# Shaping a minibinder for a Methylobacterium immunity protein

The target is an immunity protein from a contact-dependent growth inhibition system in Methylobacterium.

Target sequence: MNADWREFCGWFHQDADILGDSWDKIVAFVVSYRSRENALKIRDFLDDLLAKDLSDQELMDIWLESPADVYLRDKEAYRNFYTMIRDTADRHVQGLLPRSPLPKDV

Starting minibinder, 89 residues: MTIEEMVKIAVKEALELLPEEYEKEFRKQAENNAFVSESTDSETGEITIRVKLTFYDEDNRKKTFVANFVADPDDPDGKLKDASLYLNV

Modelled complex:
């Protein structure tokens, strides 16, 4: 597994919903707190992944093999999820992603 | 049962528990925002699947529905442990 992707997925644990109240906000938080160089690596990984004509099951399996332990509704959700992550990372590469507000840990 | 199968069932069950006034209008949004986590009790091995459904009403006010299910090898739907609706949380 790509090391930058593995590290990215590690942010997605049972408490990740403190970072945002929807998946787009959670992803924006995680991406905005990492370097633009990191965002470039994530974007390039996902561009390559999405170009491979993978099935919904194969896309979900990539998430299941990662350190992440939170999930979307089903396998059909992962293509749009990866596309959203890719687009968020691309905005960060371009300097267009504002840093999300910090949550307070409890 | 695999985590994929448990997640799919838990999301379906949580959507069926959503109050009717929200289910009809916001089901697809809630489903697309589903945030599902798994936890295992270290002493008993009991597996809990938590489904969080977040959606915004017509006034852009946030609603959050949370359901917790205990995975049960004898019941593919699991057992509902609790459920709550939170307004603008």
């Amino acid at each position: 597994m790509n090391a930058d992707w593995r590290e990215f997925c590690g942010w997605f644990h049972q408490d990740a919903d403190i970072l945002g109240d929807s998946w787009d906000k959670i992803v924006a938080f995680v991406v905005s707190y990492r370097s633009r160089e990191n965002a470039l690596k994530i974007r390039d990984f996902l561009d390559d992944l999405l170009a491979k004509d993978l099935s919904d099951q194969e896309l979900m399996d990539i998430w299941l093999e990662s350190p992440a332990d939170v999930y979307l509704r089903d396998k059909e959700a992962y293509r749009n999820f990866y596309t959203m992550i890719r687009d968020t990372a691309d905005r960060h590469v371009q300097g267009l992603l504002p840093r999300s507000p910090l949550p307070k840990d409890v | 049962m695999t985590i994929e199968e448990m997640v799919k069932i838990a999301v379906k069950e949580a959507l069926e528990l959503l109050p009717e006034e929200y289910e009809k209008e916001f089901r697809k949004q809630a489903e697309n925002n589903a945030f599902v986590s798994e936890s295992t009790d270290s002493e008993t091995g009991e597996i809990t699947i938590r489904v969080k459904l977040t959606f915004y009403d017509e006034d852009n006010r946030k609603k959050t529905f949370v359901a917790n299910f205990v995975a049960d090898p004898d019941d593919p739907d699991g057992k509902l442990k609790d459920a709550s609706l939170y307004l603008n949380v």

The site spans helices and loops. Target A16, W23, I26 and V70 form a hydrophobic patch, bordered by target Q14, D17 and D21, and a loop presents target Y71 and R73. Below, residues belong to the binder unless marked as the target's.

All structures and outcomes are computed, so "stronger" and "weaker" describe predicted interface quality, with no experiment behind them. Each design is built on and compared with the baseline, the best design so far.

## The helices and the edges of the interface

E4N/V7M changes the first helix, where E4 hydrogen-bonds to target Q57 and rests on target M60, near the like-charged target D61, and V7 lies against target Y71. The design is expected to be a much weaker binder, and it has no reliable bound arrangement. Asparagine may be too short or methionine too long, but their effects cannot be separated.

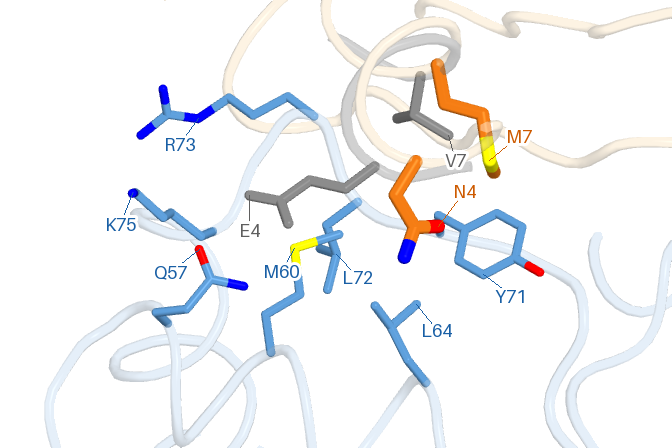
E4N/V7M overlaid on the baseline pose near target Q57, M60 and Y71, with old side chains gray, new ones orange and target residues blue. The close-ups each come from a single predicted structure, whose polar contacts are dashed; only those that persist from model to model count as bonds in the text.

In I3L/E31Q/N32Y, the original I3 touches target Y71, while E31 forms a salt bridge and N32 a hydrogen bond with target R73. A much weaker binder is expected here too. Its placement is uncertain, though disturbing both polar partners of that arginine is a plausible cause.

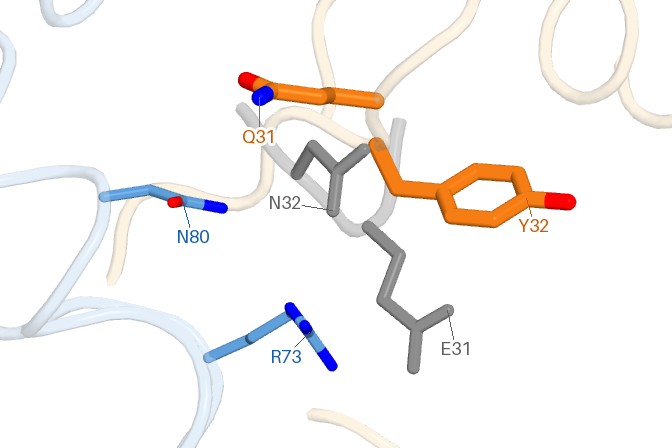
E31Q and N32Y overlaid on the baseline pose, with target R73 and N80.

A34D/K62L replaces a loop alanine, which touches target R73 and hydrogen-bonds through its backbone to target W23, and a lysine paired with target D21. Predicted binding falls sharply, leaving no dependable pose. Leucine cannot keep the salt bridge, and aspartate may fit the loop poorly.

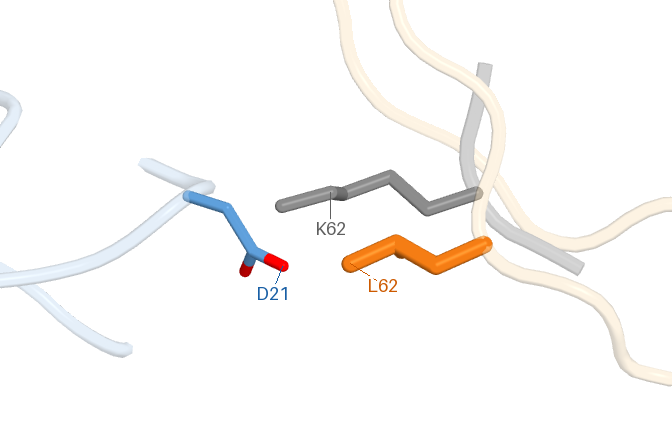
K62L overlaid on the baseline pose beside target D21.

S84T sits in the fourth strand, where serine has no consistent contact with the target. This design is expected to be a stronger binder and becomes the baseline. Threonine makes no lasting contact either, so the contacts do not explain the gain. Its branched side chain may simply suit a strand.

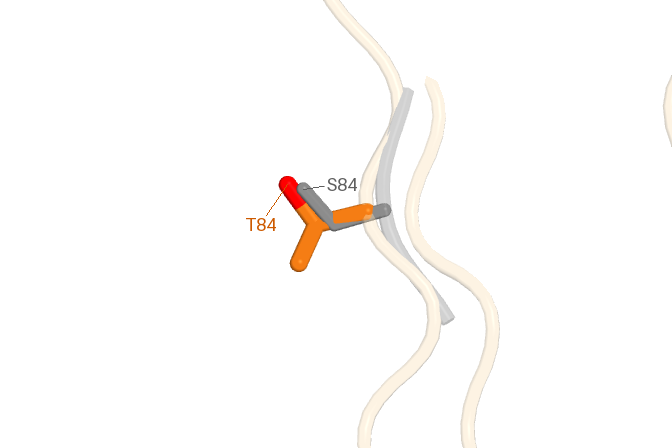
S84T, with no target residue close enough to draw.

## The second helix and the first strand

N32D puts a negative charge where asparagine hydrogen-bonds to target R73. Binding is expected to stay about the same, and the baseline keeps N32. Aspartate does form a salt bridge with the arginine, but the cost of shedding water from a charged group may offset it.

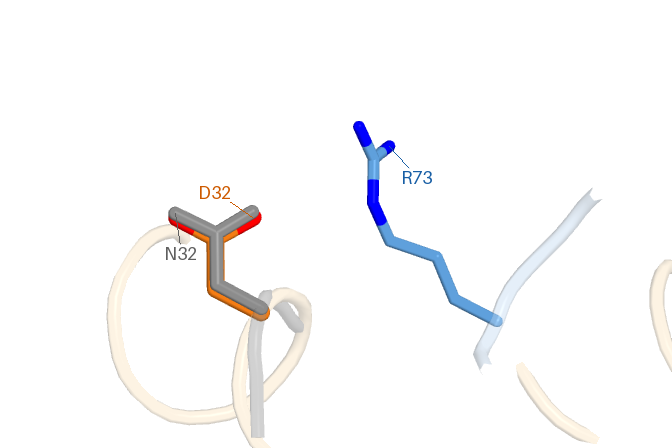
N32D beside target R73.

N33A/A34S alters the turn out of the second helix. N33 hydrogen-bonds to the backbone of target D21 and W23 and touches target S22, while A34 contacts target W23 and R73. The pair is expected to give a far weaker binder, with no trustworthy pose. Alanine cannot make asparagine's side-chain hydrogen bonds, although the serine could also contribute.

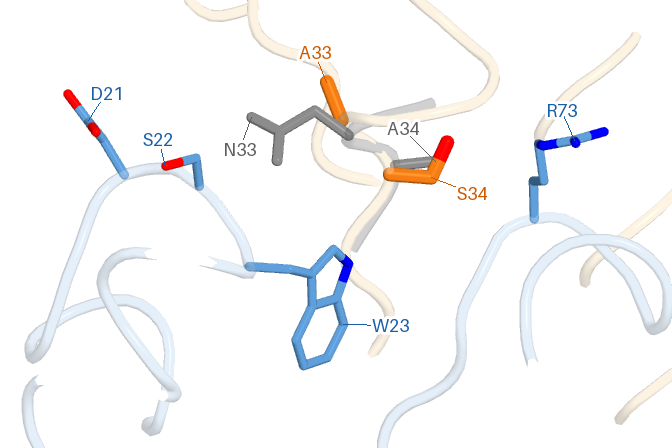
N33A/A34S overlaid on the baseline pose, with target D21, S22, W23 and R73.

F35K replaces the first-strand phenylalanine that nestles among target A16, D17, W23, I26 and V70. This replacement alone is expected to make a much weaker binder. No convincing complex emerges, probably because a flexible, charged chain is a poor substitute for a ring on this largely nonpolar patch, even with target D17 nearby.

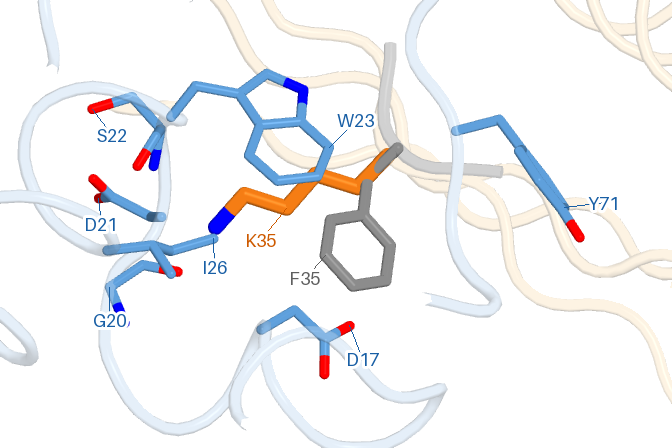
F35K overlaid on the baseline pose near target D17, W23, I26 and Y71.

N32K/S39H changes a hydrogen-bond partner of target R73 and a serine that grazes target Q14. The expectation is a weaker binder. K32 only brushes target W23, and H39 stays marginal at target Q14. The E31 salt bridge and A34 packing with target R73 disappear, as does the N33 bond to target W23. Repulsion between lysine and arginine is a reasonable guess, though N32K is not tested alone.

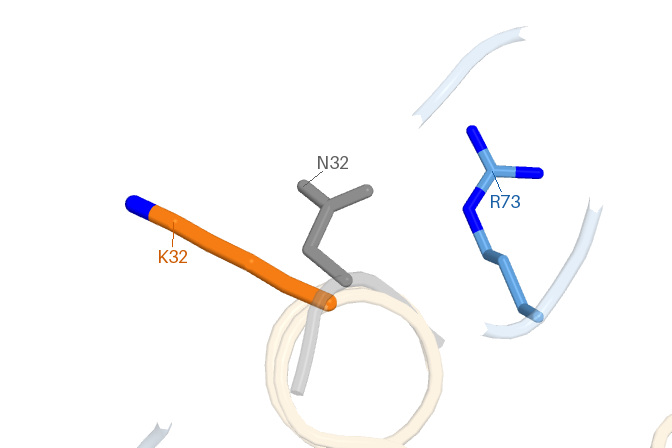
N32K beside target R73.

F35M/V70T/Y86K changes the ring on the hydrophobic patch, along with the binder's own V70 and Y86, strand residues without stable target contacts. It is expected to be a weaker binder. M35 still reaches target D17, W23 and V70 but misses target A16 and I26, and target R73 loses its E31 salt bridge and A34 packing. Methionine may fill the patch less well, and the other replacements may affect the fold.

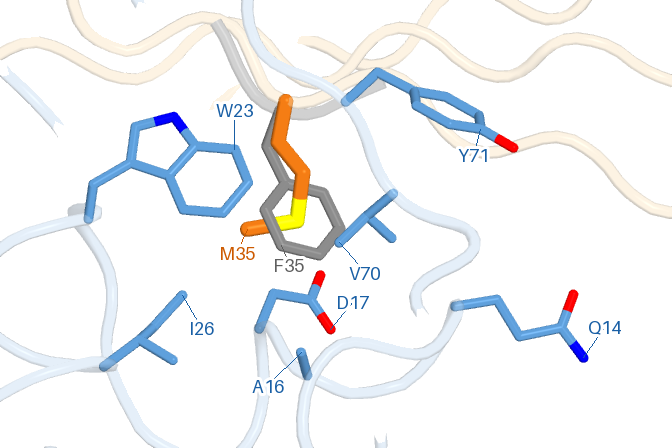
F35M among target A16, D17, W23, I26 and V70.

E31L/E38I removes the glutamate that pairs with target R73 near target D74, and another that skims target Q14 and D69. A stronger binder is expected, and both replacements join S84T in the baseline. L31 still lies against target R73, while I38 packs against target Y71 and makes a backbone hydrogen bond with target D69. Better packing and strand pairing, perhaps with less repulsion between acids, appear to outweigh losing the salt bridge and the bonds from N33 to target W23 and Y56 to target K25. Neither replacement can be credited alone.

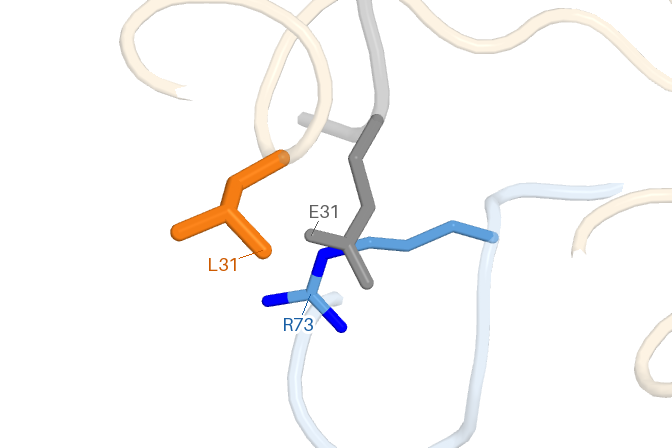
E31L beside target R73, with the previous binder overlaid on the new pose.

## The sheet and its neighboring helices

R50K changes a second-strand arginine that forms a salt bridge with target D17. The design is expected to be a comparable binder, so R50 stays. Lysine makes the same bridge, suggesting that either positive side chain serves here.

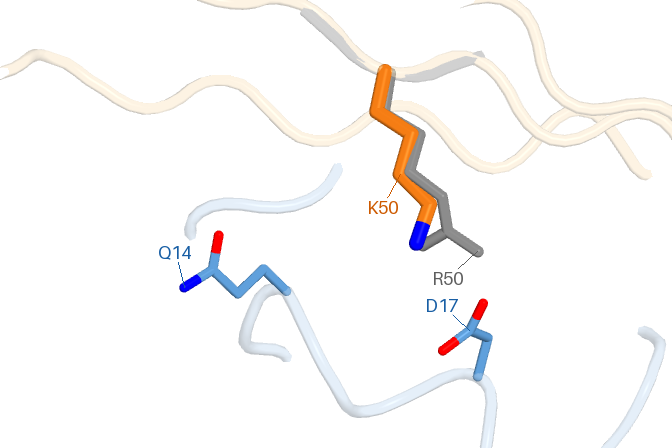
R50K with target Q14 and D17.

V7A/V11F/F35L resizes side chains that touch target Y71, target R73 and the hydrophobic patch, respectively. It is expected to be a much weaker binder and cannot be placed reliably. All the new residues are nonpolar, which suggests that shape matters as well as hydrophobicity.

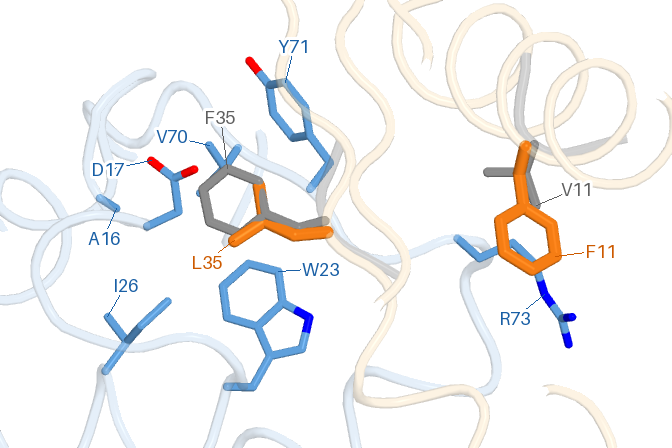
F35L and V11F with target W23, I26, V70, Y71 and R73.

A30G/D77E alters a second-helix alanine and a loop aspartate, neither in regular contact with the target. The prediction is a far weaker binder. R50 gains a hydrogen bond to the backbone of target Q14, which does not account for the drop. Glycine might destabilize the helix, but D77E cannot be excluded.

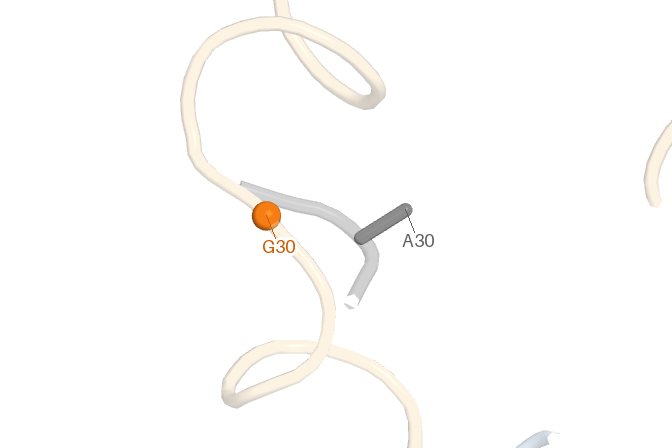
A30G, with no target residue near enough to show.

I3N/F35A replaces an isoleucine resting on target L64 and Y71, together with the ring on the hydrophobic patch. Binding is expected to be much weaker, and the pose is unresolved. Both replacements remove nonpolar surface, likely leaving separate parts of the site poorly covered.

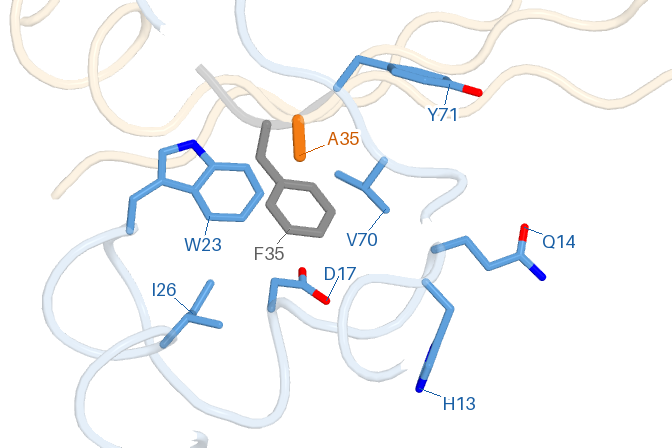
F35A facing target D17, W23, I26 and V70.

In L31F/V36A, the original leucine touches target R73, and the valine meets target Y71 through both packing and a backbone hydrogen bond. This too is expected to be a much weaker binder, with no clear bound position. Phenylalanine may crowd the arginine, while alanine offers less packing and favors strands less than valine does.

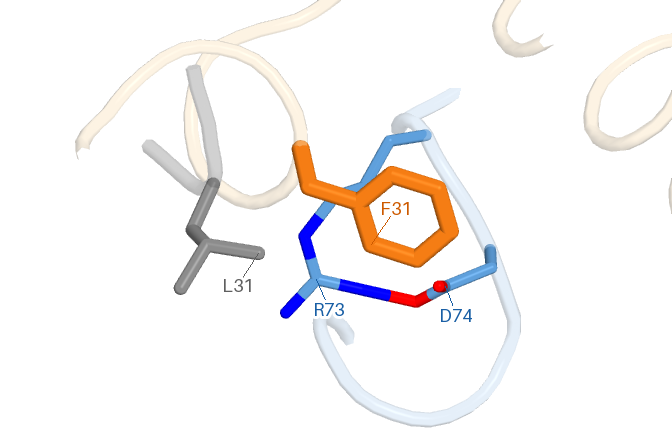
L31F overlaid on the baseline pose, with target R73 and D74.

F35N puts a small amide in place of the ring lying against target W23 and its neighbors. A far weaker binder is expected, and no dependable pose results. Together with F35K, this suggests that the patch needs nonpolar bulk, since even an uncharged polar group fares badly.

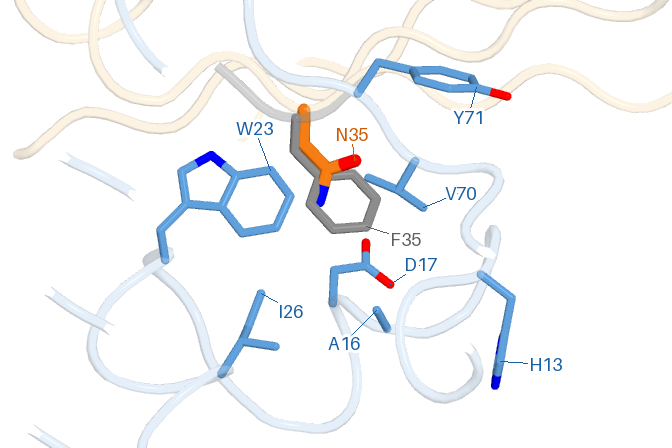
F35N among target A16, D17, W23, I26 and V70.

T54N changes a second-strand threonine in only glancing contact with target D21. The design is expected to be a weaker binder. Asparagine makes the same faint contact, so the interface offers no explanation, though its lower preference for strands might.

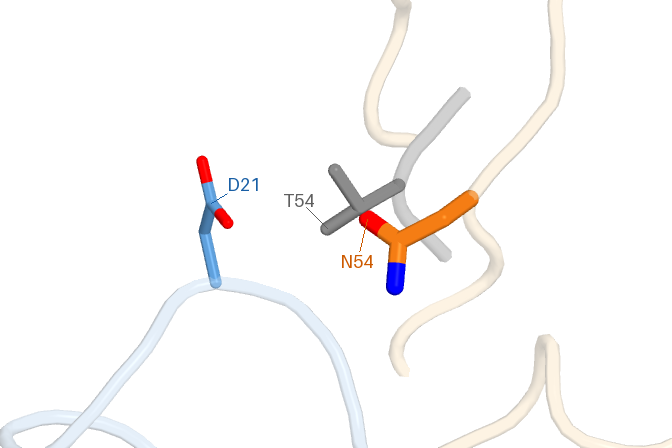
T54N beside target D21.

S39V/K63A/T64I replaces the serine grazing target Q14 and two third-strand residues with no persistent target contact. It is expected to be a stronger binder and becomes the baseline. V39 now packs against target Q14, while A63 and I64 remain outside the interface. The closer fit may help, as may the strand preference of valine and isoleucine, but the individual contributions are unknown.

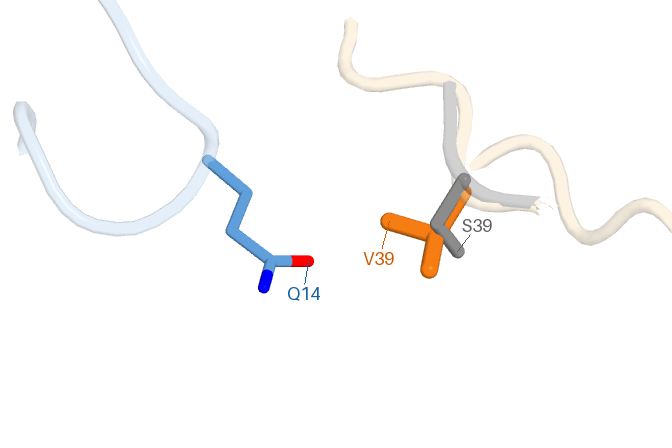
S39V beside target Q14.

## The whole interface

The best design carries E31L/E38I/S39V/K63A/T64I/S84T. It is expected to be a much stronger binder than the start, and its interface is modelled with confidence.

Final sequence: MTIEEMVKIAVKEALELLPEEYEKEFRKQALNNAFVSIVTDSETGEITIRVKLTFYDEDNRKAIFVANFVADPDDPDGKLKDATLYLNV

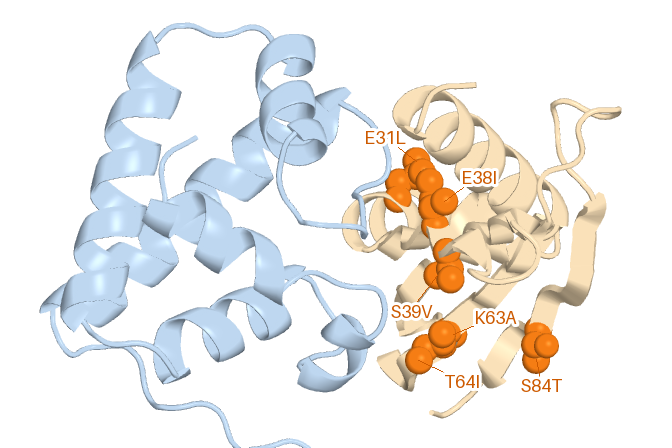
The final complex, with the target pale blue, the binder pale orange and side chains that differ from the start as orange spheres.

The predictions favor a binder built around F35 on the target's hydrophobic patch, with V36 pairing its backbone with target Y71. Aliphatic side chains at binder positions 3, 7, 36 and 38 cover that tyrosine, and V11, L31 and A34 lie against target R73. Position 32 accepts asparagine or aspartate as the arginine's polar partner. Around the rim, the favored design keeps E4 at target Q57, S37 and V39 at target Q14, and the positive K52 and K62 opposite target D17 and D21.

Every predicted gain includes a valine, isoleucine or threonine placed in a strand, sometimes away from the target, whereas adding a salt bridge at position 32 brings no clear benefit. The clearest thing to avoid is a polar or charged residue at position 35, and asparagine at 54 is also disfavored. Less certainly, because the replacements come in groups, the predictions argue against lysine at 32, changes to the N33 and A34 turn, glycine at 30, and resizing the nonpolar residues at 7, 11, 31 and 36.